Target, the Fe-S cluster assembly protein SufT from Actinomycetes: MGSSEYTIIELSQNCQATVIPGGQPMLLQAGEEVVVTQTLGGSVTVQTGMGYLVRISAEDSAALGLSSLLPETVITDQGPFDLDQVLAQLKNVFDPEIPINVVDLGLIYLCQAEPLPDGTHRVDVRMSMTAPGCGMGDVLKEDARTAIQSVPGVSEIDIELIWDPPWSQDRMSDAARLQLGMY

Starting design, a 94-residue minibinder: MSDIEKVIEKVRELFFVAINEQDFEKSKKLLKELIELADKVELDSKEFEFFKNRLRFFARETSTKEGYEFYRMYRILALHEFEKFLEEKLKERQ

Predicted complex (target, then binder):
Amino acid sequence: MGSSEYTIIELSQNCQATVIPGGQPMLLQAGEEVVVTQTLGGSVTVQTGMGYLVRISAEDSAALGLSSLLPETVITDQGPFDLDQVLAQLKNVFDPEIPINVVDLGLIYLCQAEPLPDGTHRVDVRMSMTAPGCGMGDVLKEDARTAIQSVPGVSEIDIELIWDPPWSQDRMSDAARLQLGMY
Amino acid sequence: MSDIEKVIEKVRELFFVAINEQDFEKSKKLLKELIELADKVELDSKEFEFFKNRLRFFARETSTKEGYEFYRMYRILALHEFEKFLEEKLKERQ
Repeated sequence: MGSSEYTIIELSQNCQATVIPGGQPMLLQAGEEVVVTQTLGGSVTVQTGMGYLVRISAEDSAALGLSSLLPETVITDQGPFDLDQVLAQLKNVFDPEIPINVVDLGLIYLCQAEPLPDGTHRVDVRMSMTAPGCGMGDVLKEDARTAIQSVPGVSEIDIELIWDPPWSQDRMSDAARLQLGMY
Repeated sequence: MSDIEKVIEKVRELFFVAINEQDFEKSKKLLKELIELADKVELDSKEFEFFKNRLRFFARETSTKEGYEFYRMYRILALHEFEKFLEEKLKERQ
């Protein structure tokens, strides 16, 4: 969070959104005022007048008047496969409400790779969510898959959401805890 | 103590409980008190009204233990952001 002020935007057109954290669809109406709370990771999180937080995909963000919200990823197409590049890409994947990447939140329970006969790699990720039974899982899995697809040498990706053990704040990195004022 | 300072103190108290004690009944009581204090503040700001509406949302959605646990991290973030907002508004009055 850089600014201490929230941006209030009046929607110029109807806009499809996903309620955070439940995952249910919501249609925002033209003329409705919303507060932008997060633009990290290419999607936009806004608060509605009734107090809901909702995620709007980068593709649907035209209603907000926000262009060029797609994340820029530094892609190096050099050298052999390196699992650290997978982890680096996952640091560009953000929780839809909490402005901290999934690695620093401690949501990645397992990230491993194995070589395949053709010389490429299969990447397996097991990840969780900060809210128990959160409905945003498919969105976050797709974001993670897209980020991992950019890594040279990856040909197979398996991402599984797991709920056991349940996530807890103790899994956050020290940097993430400080960012949220959790000393 | 000014009206904004009273709200900040209550935000900090609720935040501390949310992080360290994780006490549902105490959090519910403090949230009600926070909303009552915030409603007494006269501040011409749409952002302030959105923060108050977010608190009312939590009051509705976390009246049960299940809701409290489901929204725990989201309340922590909202309280953190609300404190930052209020501190800025307090500085503007000084």

Binder helix 3 lies against the target's strands, around E33 to V35 and Q47 to L53. Helix 4 meets target loops carrying P21 and E97 to P99, while helix 1 reaches target Q169 and M182. Every structure and binding verdict here comes from computation, not measurement. Each candidate is compared with its parent, the best design so far.

Problem: Binder L77, in helix 4, rests against target E97, I98 and P99. What does L77→V do?

Solution: The candidate is predicted to bind more tightly and becomes the parent. V77 touches target I98 and L180, and binder Y74 now reaches I98 too. A shorter hydrophobic side chain may let the helix settle against this loop.

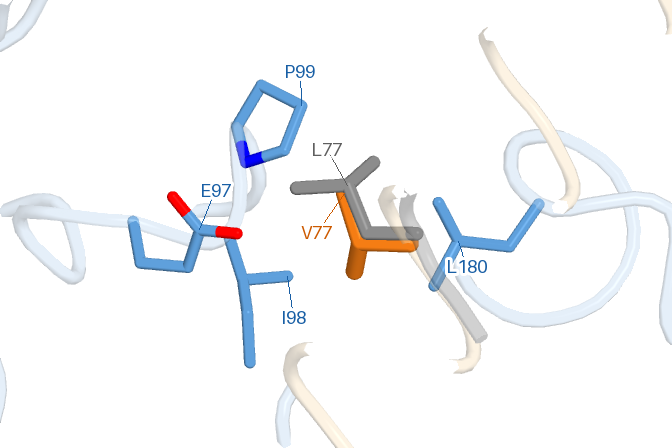
L77→V near target E97, I98, P99 and L180, with the old side chain gray, the new one orange and target residues blue. In every panel, a dashed line is a polar contact in that particular model; the text follows the consensus of the predictions, so the two can differ.

Problem: Binder R54, in helix 3, touches target Q47 and L53, hydrogen-bonds to the G51 backbone and forms a salt bridge with E97. Binder R72, in helix 4, hydrogen-bonds to target Q169. How do R54→D and R72→Q fare together?

Solution: The predicted effect is negative, so the parent stays. D54 makes only a hydrogen bond to target Q47, Q72 has no lasting contact, and binder I19 loses its bond to Q169. Placing an acid near target E97 may be unfavorable, but either change could be responsible.

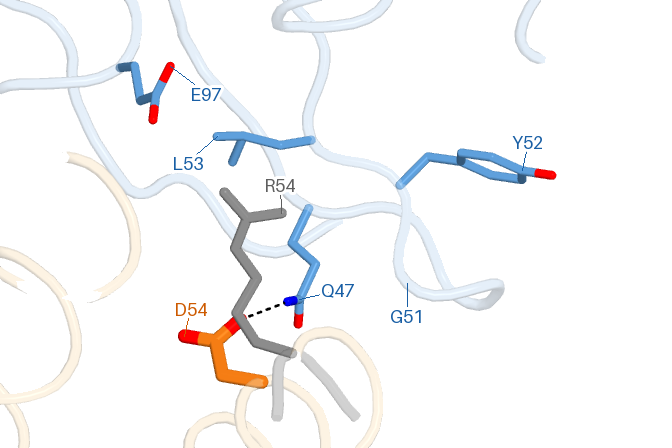
R54→D with target Q47, G51, L53 and E97.

Problem: Binder I19, in helix 1, touches target M182 and bonds through its backbone to Q169. Binder E47, in helix 3, grazes target Y6 and I8. What follows from I19→M with E47→L?

Solution: The pair is predicted to boost binding, and both are kept. M19 adds packing against target Q169, while L47 settles on Y6 and V35. Leucine plausibly suits that nonpolar patch better than a charged group, though this candidate cannot separate the changes.

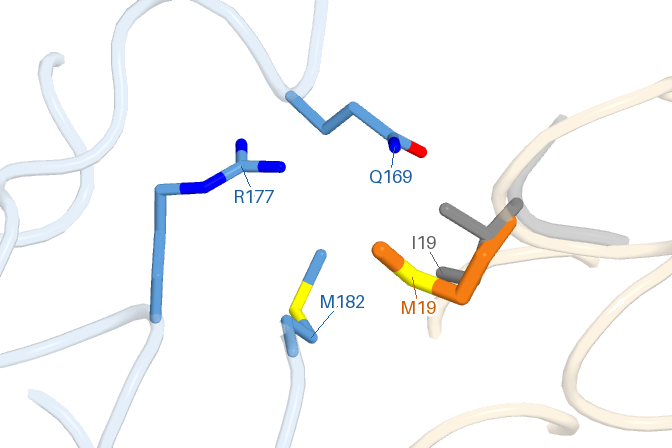
I19→M beside target Q169 and M182.

Problem: Binder Y74, in helix 4, lies against target P21, E97, I98 and A131. What happens with Y74→Q?

Solution: This candidate is predicted to bind better and takes over as parent. Q74 hydrogen-bonds to target E97 and the I20 backbone, and touches L53. A compact amide probably satisfies these polar groups well enough to offset losses elsewhere, including binder R54's salt bridge to E97.

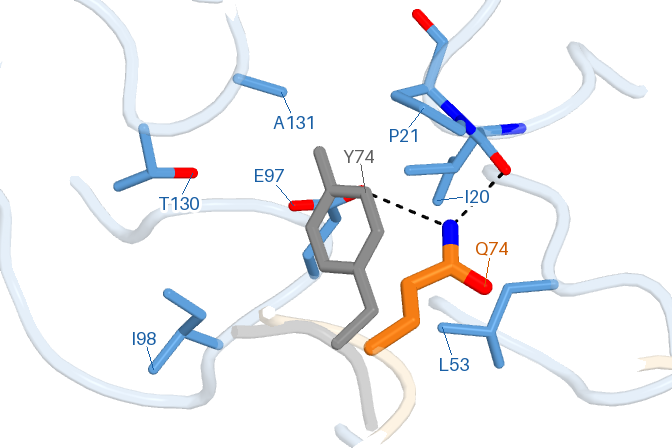
Y74→Q among target I20, P21, L53 and E97.

Problem: Binder F50, in helix 3, covers target I8, E33, V34 and V35, and its backbone bonds to Q47. How does F50→W compare?

Solution: Predicted binding is about the same, and F50 stays. W50 spreads onto target Q47, T48 and G49, but binder N53 loses its hydrogen bond to the G49 backbone. Gain and loss may cancel.

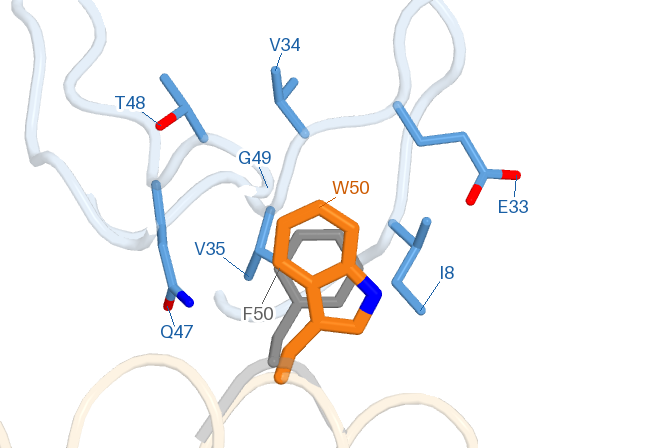
F50→W with target I8, E33 to V35 and Q47 to G49.

Problem: Binder F57, in helix 3, sits on target G51 and Y52, and binder R72 bonds to target Q169. What do F57→G and R72→M do?

Solution: The candidate is predicted to bind much more weakly and is dropped. G57 hardly reaches target G51, M72 has no stable partner, and binder R54 leaves target L53. Glycine removes packing and may loosen the helix, although the lost R72 bond could also matter.

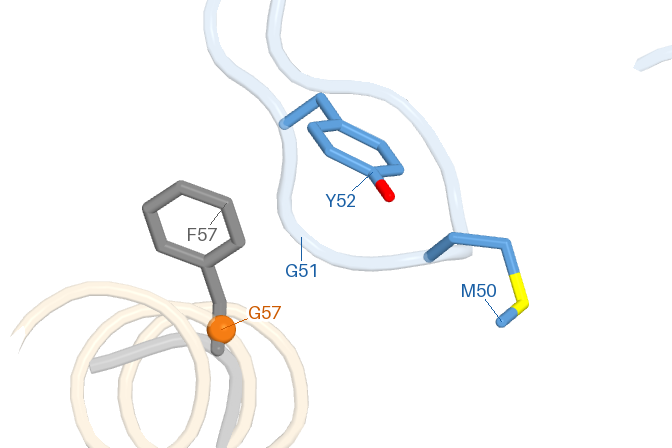
F57→G beside target M50, G51 and Y52.

Problem: Binder K84, in helix 4, has no lasting target contact. What comes of K84→I?

Solution: Predicted binding hardly moves, and the parent stands. I84 only brushes target S3, probably too lightly to count.

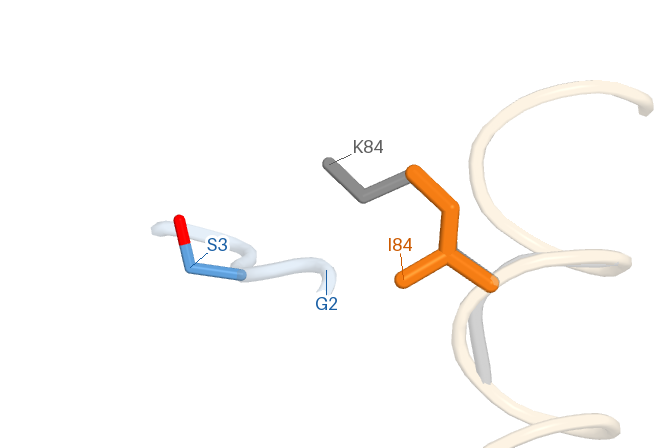
K84→I near target G2 and S3.

Problem: Binder F50 packs against target I8 and E33 to V35. What is the effect of F50→Y?

Solution: The change is predicted to diminish binding and is not kept. Y50 retains those contacts and adds a hydrogen bond to the target E33 backbone, so contacts do not explain the result. Since tryptophan is tolerated, the cost may lie in burying a hydroxyl rather than in size.

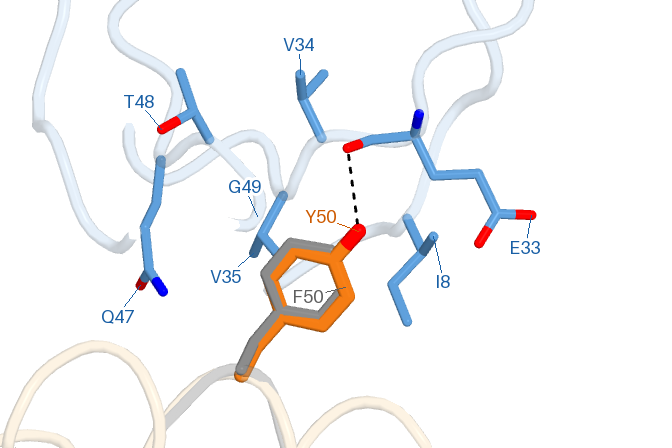
F50→Y with target I8, E33, V34 and V35.

Problem: Binder E88, in helix 4, has no stable partner on the target. What does E88→T do?

Solution: The predicted effect is neutral, and E88 stays. T88 also makes no lasting contact, suggesting that the position lies outside the interface.

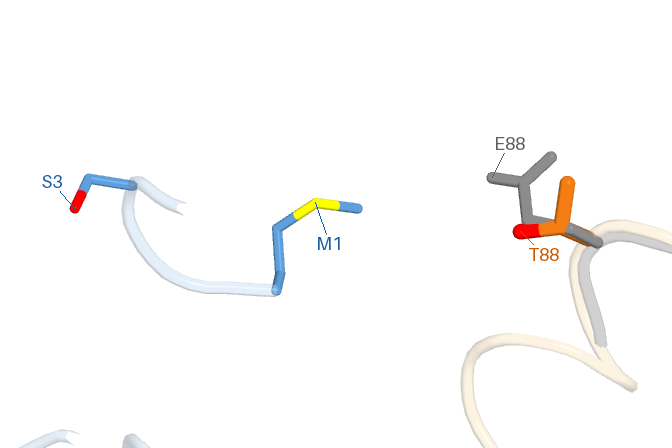
E88→T with target M1 and S3.

Problem: Binder Q74 touches target L53 and bonds to E97 and the I20 backbone. How does Q74→R fare?

Solution: It is predicted to bind far worse, so Q74 remains. R74 forms a salt bridge with target E97 and touches P21, but gives up I20 and L53, while binder F50 loses target I8. The long, charged side chain seems to fit poorly despite the charge match.

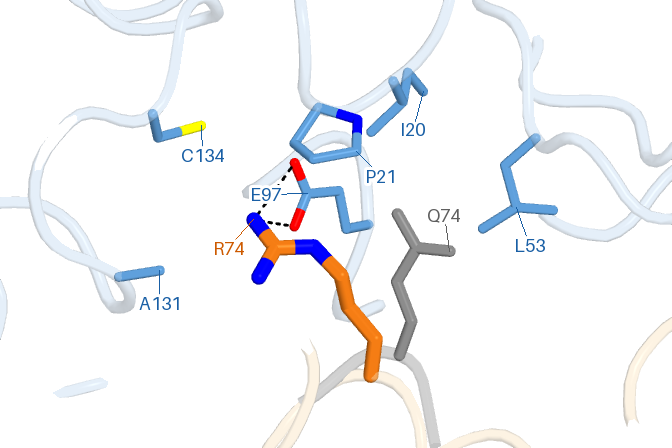
Q74→R among target I20, P21, L53 and E97.

Problem: Binder Y71, in helix 4, rests on target P21. What follows from Y71→R?

Solution: The candidate is predicted to bind more weakly and is set aside. R71 only skims P21. An aromatic face probably suits the proline ring better than a flexible, charged chain.

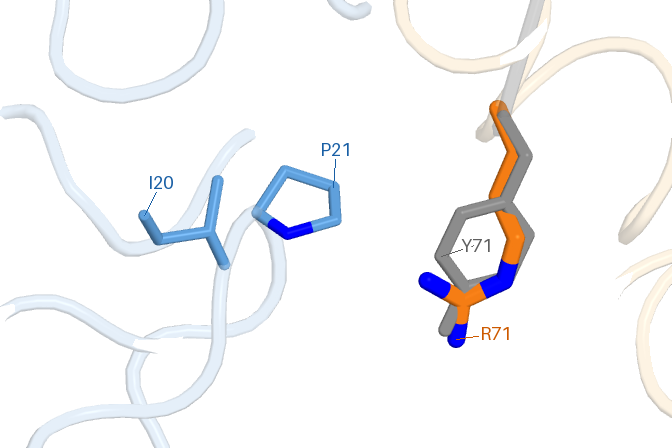
Y71→R beside target I20 and P21.

Problem: Binder E81, in helix 4, touches target Y6. How does E81→D compare?

Solution: Predicted binding stays level, leaving the parent in place. D81 keeps the contact and adds a hydrogen bond to Y6, perhaps worth little where water competes.

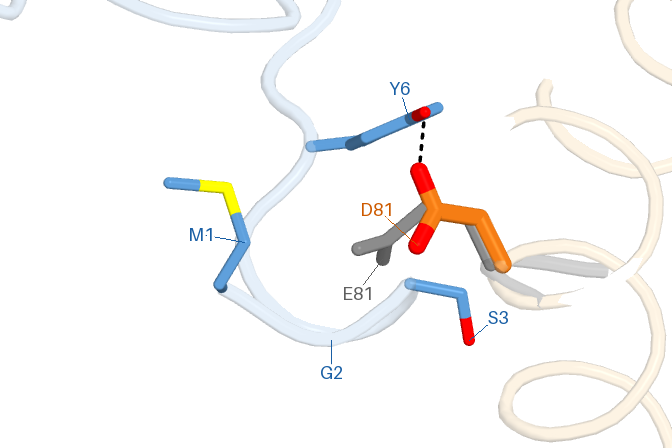
E81→D near target S3 and Y6.

Problem: Binder M19 contacts target Q169 and M182, and binder F70, in helix 4, lies on target P21 and G22. What happens with M19→I and F70→R?

Solution: Predicted binding is similar, and neither is kept. I19 preserves both contacts, and R70 still reaches P21, though not G22. Both positions appear tolerant.

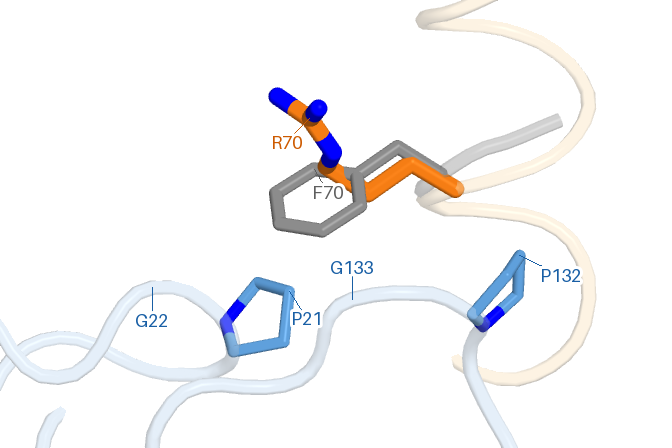
F70→R with target P21, G22, P132 and G133.

Problem: Binder M19 touches target M182 and bonds through its backbone to Q169. What does M19→V do alone?

Solution: The predicted effect is negligible, so M19 stays. V19 makes the same contacts, probably because a backbone bond needs no particular side chain and a small nonpolar one can still reach target M182.

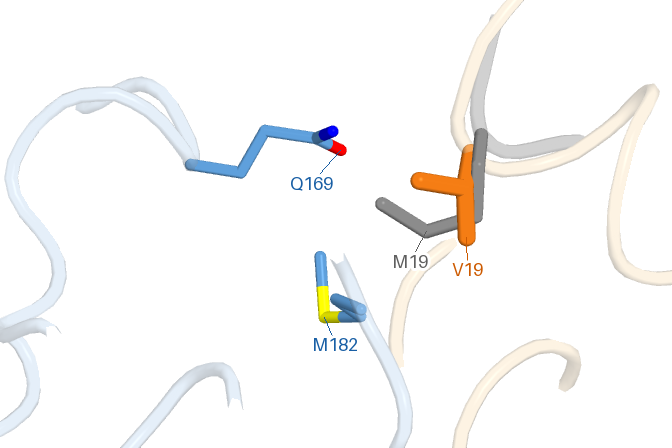
M19→V beside target Q169 and M182.

Problem: Binder F70 and Y71 both touch target P21, and F70 also meets G22. How do F70→I and Y71→F fare?

Solution: The candidate is predicted to bind about as well as the parent, which stays. Both new residues contact P21, suggesting that the ring at 71 matters more than its hydroxyl.

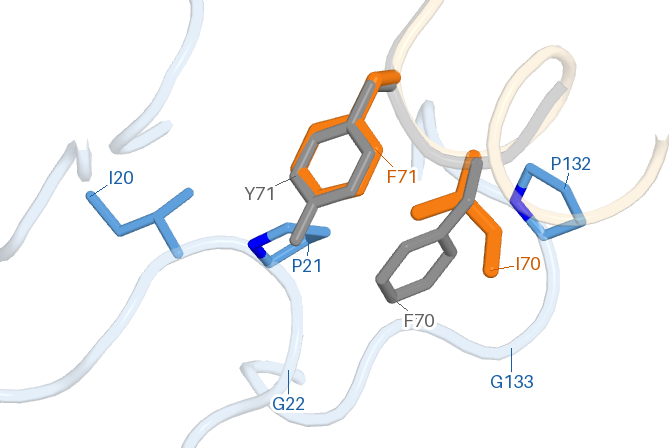
F70→I and Y71→F around target I20, P21 and G22.

Problem: Binder F57 covers target G51 and Y52, and binder E81 touches target Y6. What comes of F57→M with E81→V?

Solution: Predicted binding is essentially unchanged, and neither is adopted. Both new residues keep those contacts, while binder E61 gains packing and a hydrogen bond with target Y52. Methionine may supply enough nonpolar bulk to replace the ring.

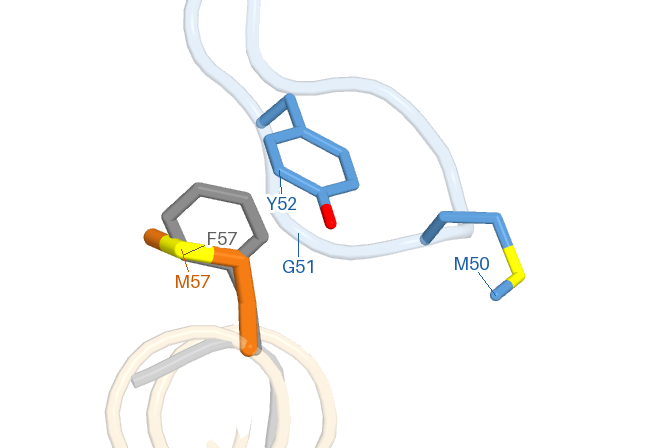
F57→M beside target M50, G51 and Y52.

The best design carries I19→M, E47→L, Y74→Q and L77→V, and is predicted to bind far more tightly than the start: MSDIEKVIEKVRELFFVAMNEQDFEKSKKLLKELIELADKVELDSKLFEFFKNRLRFFARETSTKEGYEFYRMQRIVALHEFEKFLEEKLKERQ

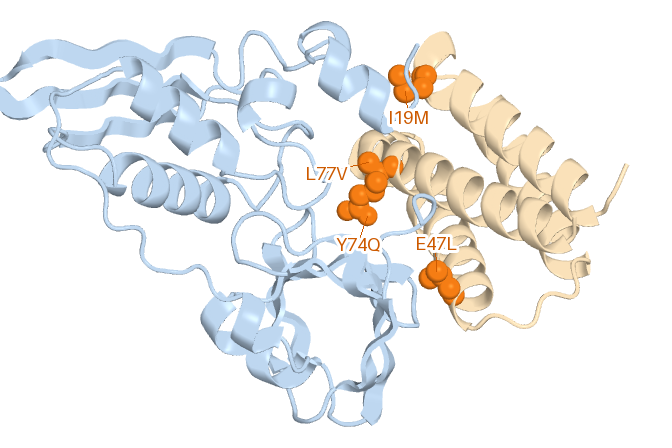
The final complex, with the target pale blue, the binder pale orange and side chains that differ from the start as orange spheres.

Against the target's strands, the predictions favor nonpolar packing from binder helix 3: phenylalanine or tryptophan at 50, probably leucine at 47, and phenylalanine or methionine at 57. Against the loops, they favor glutamine at binder position 74 to link target I20 and E97, a compact valine at 77, and an aromatic ring at 71 on target P21. Binder R54 and R72 supply hydrogen bonds that seem worth keeping, although neither is changed alone. Binder positions 19, 70, 81, 84 and 88 tolerate the alternatives tried.

The predictions disfavor tyrosine at binder position 50, arginine at 71 and especially at 74, and, on the evidence of paired changes, aspartate at 54 and glycine at 57. They appear to reward a side chain's fit to its surroundings more than an added hydrogen bond or salt bridge alone.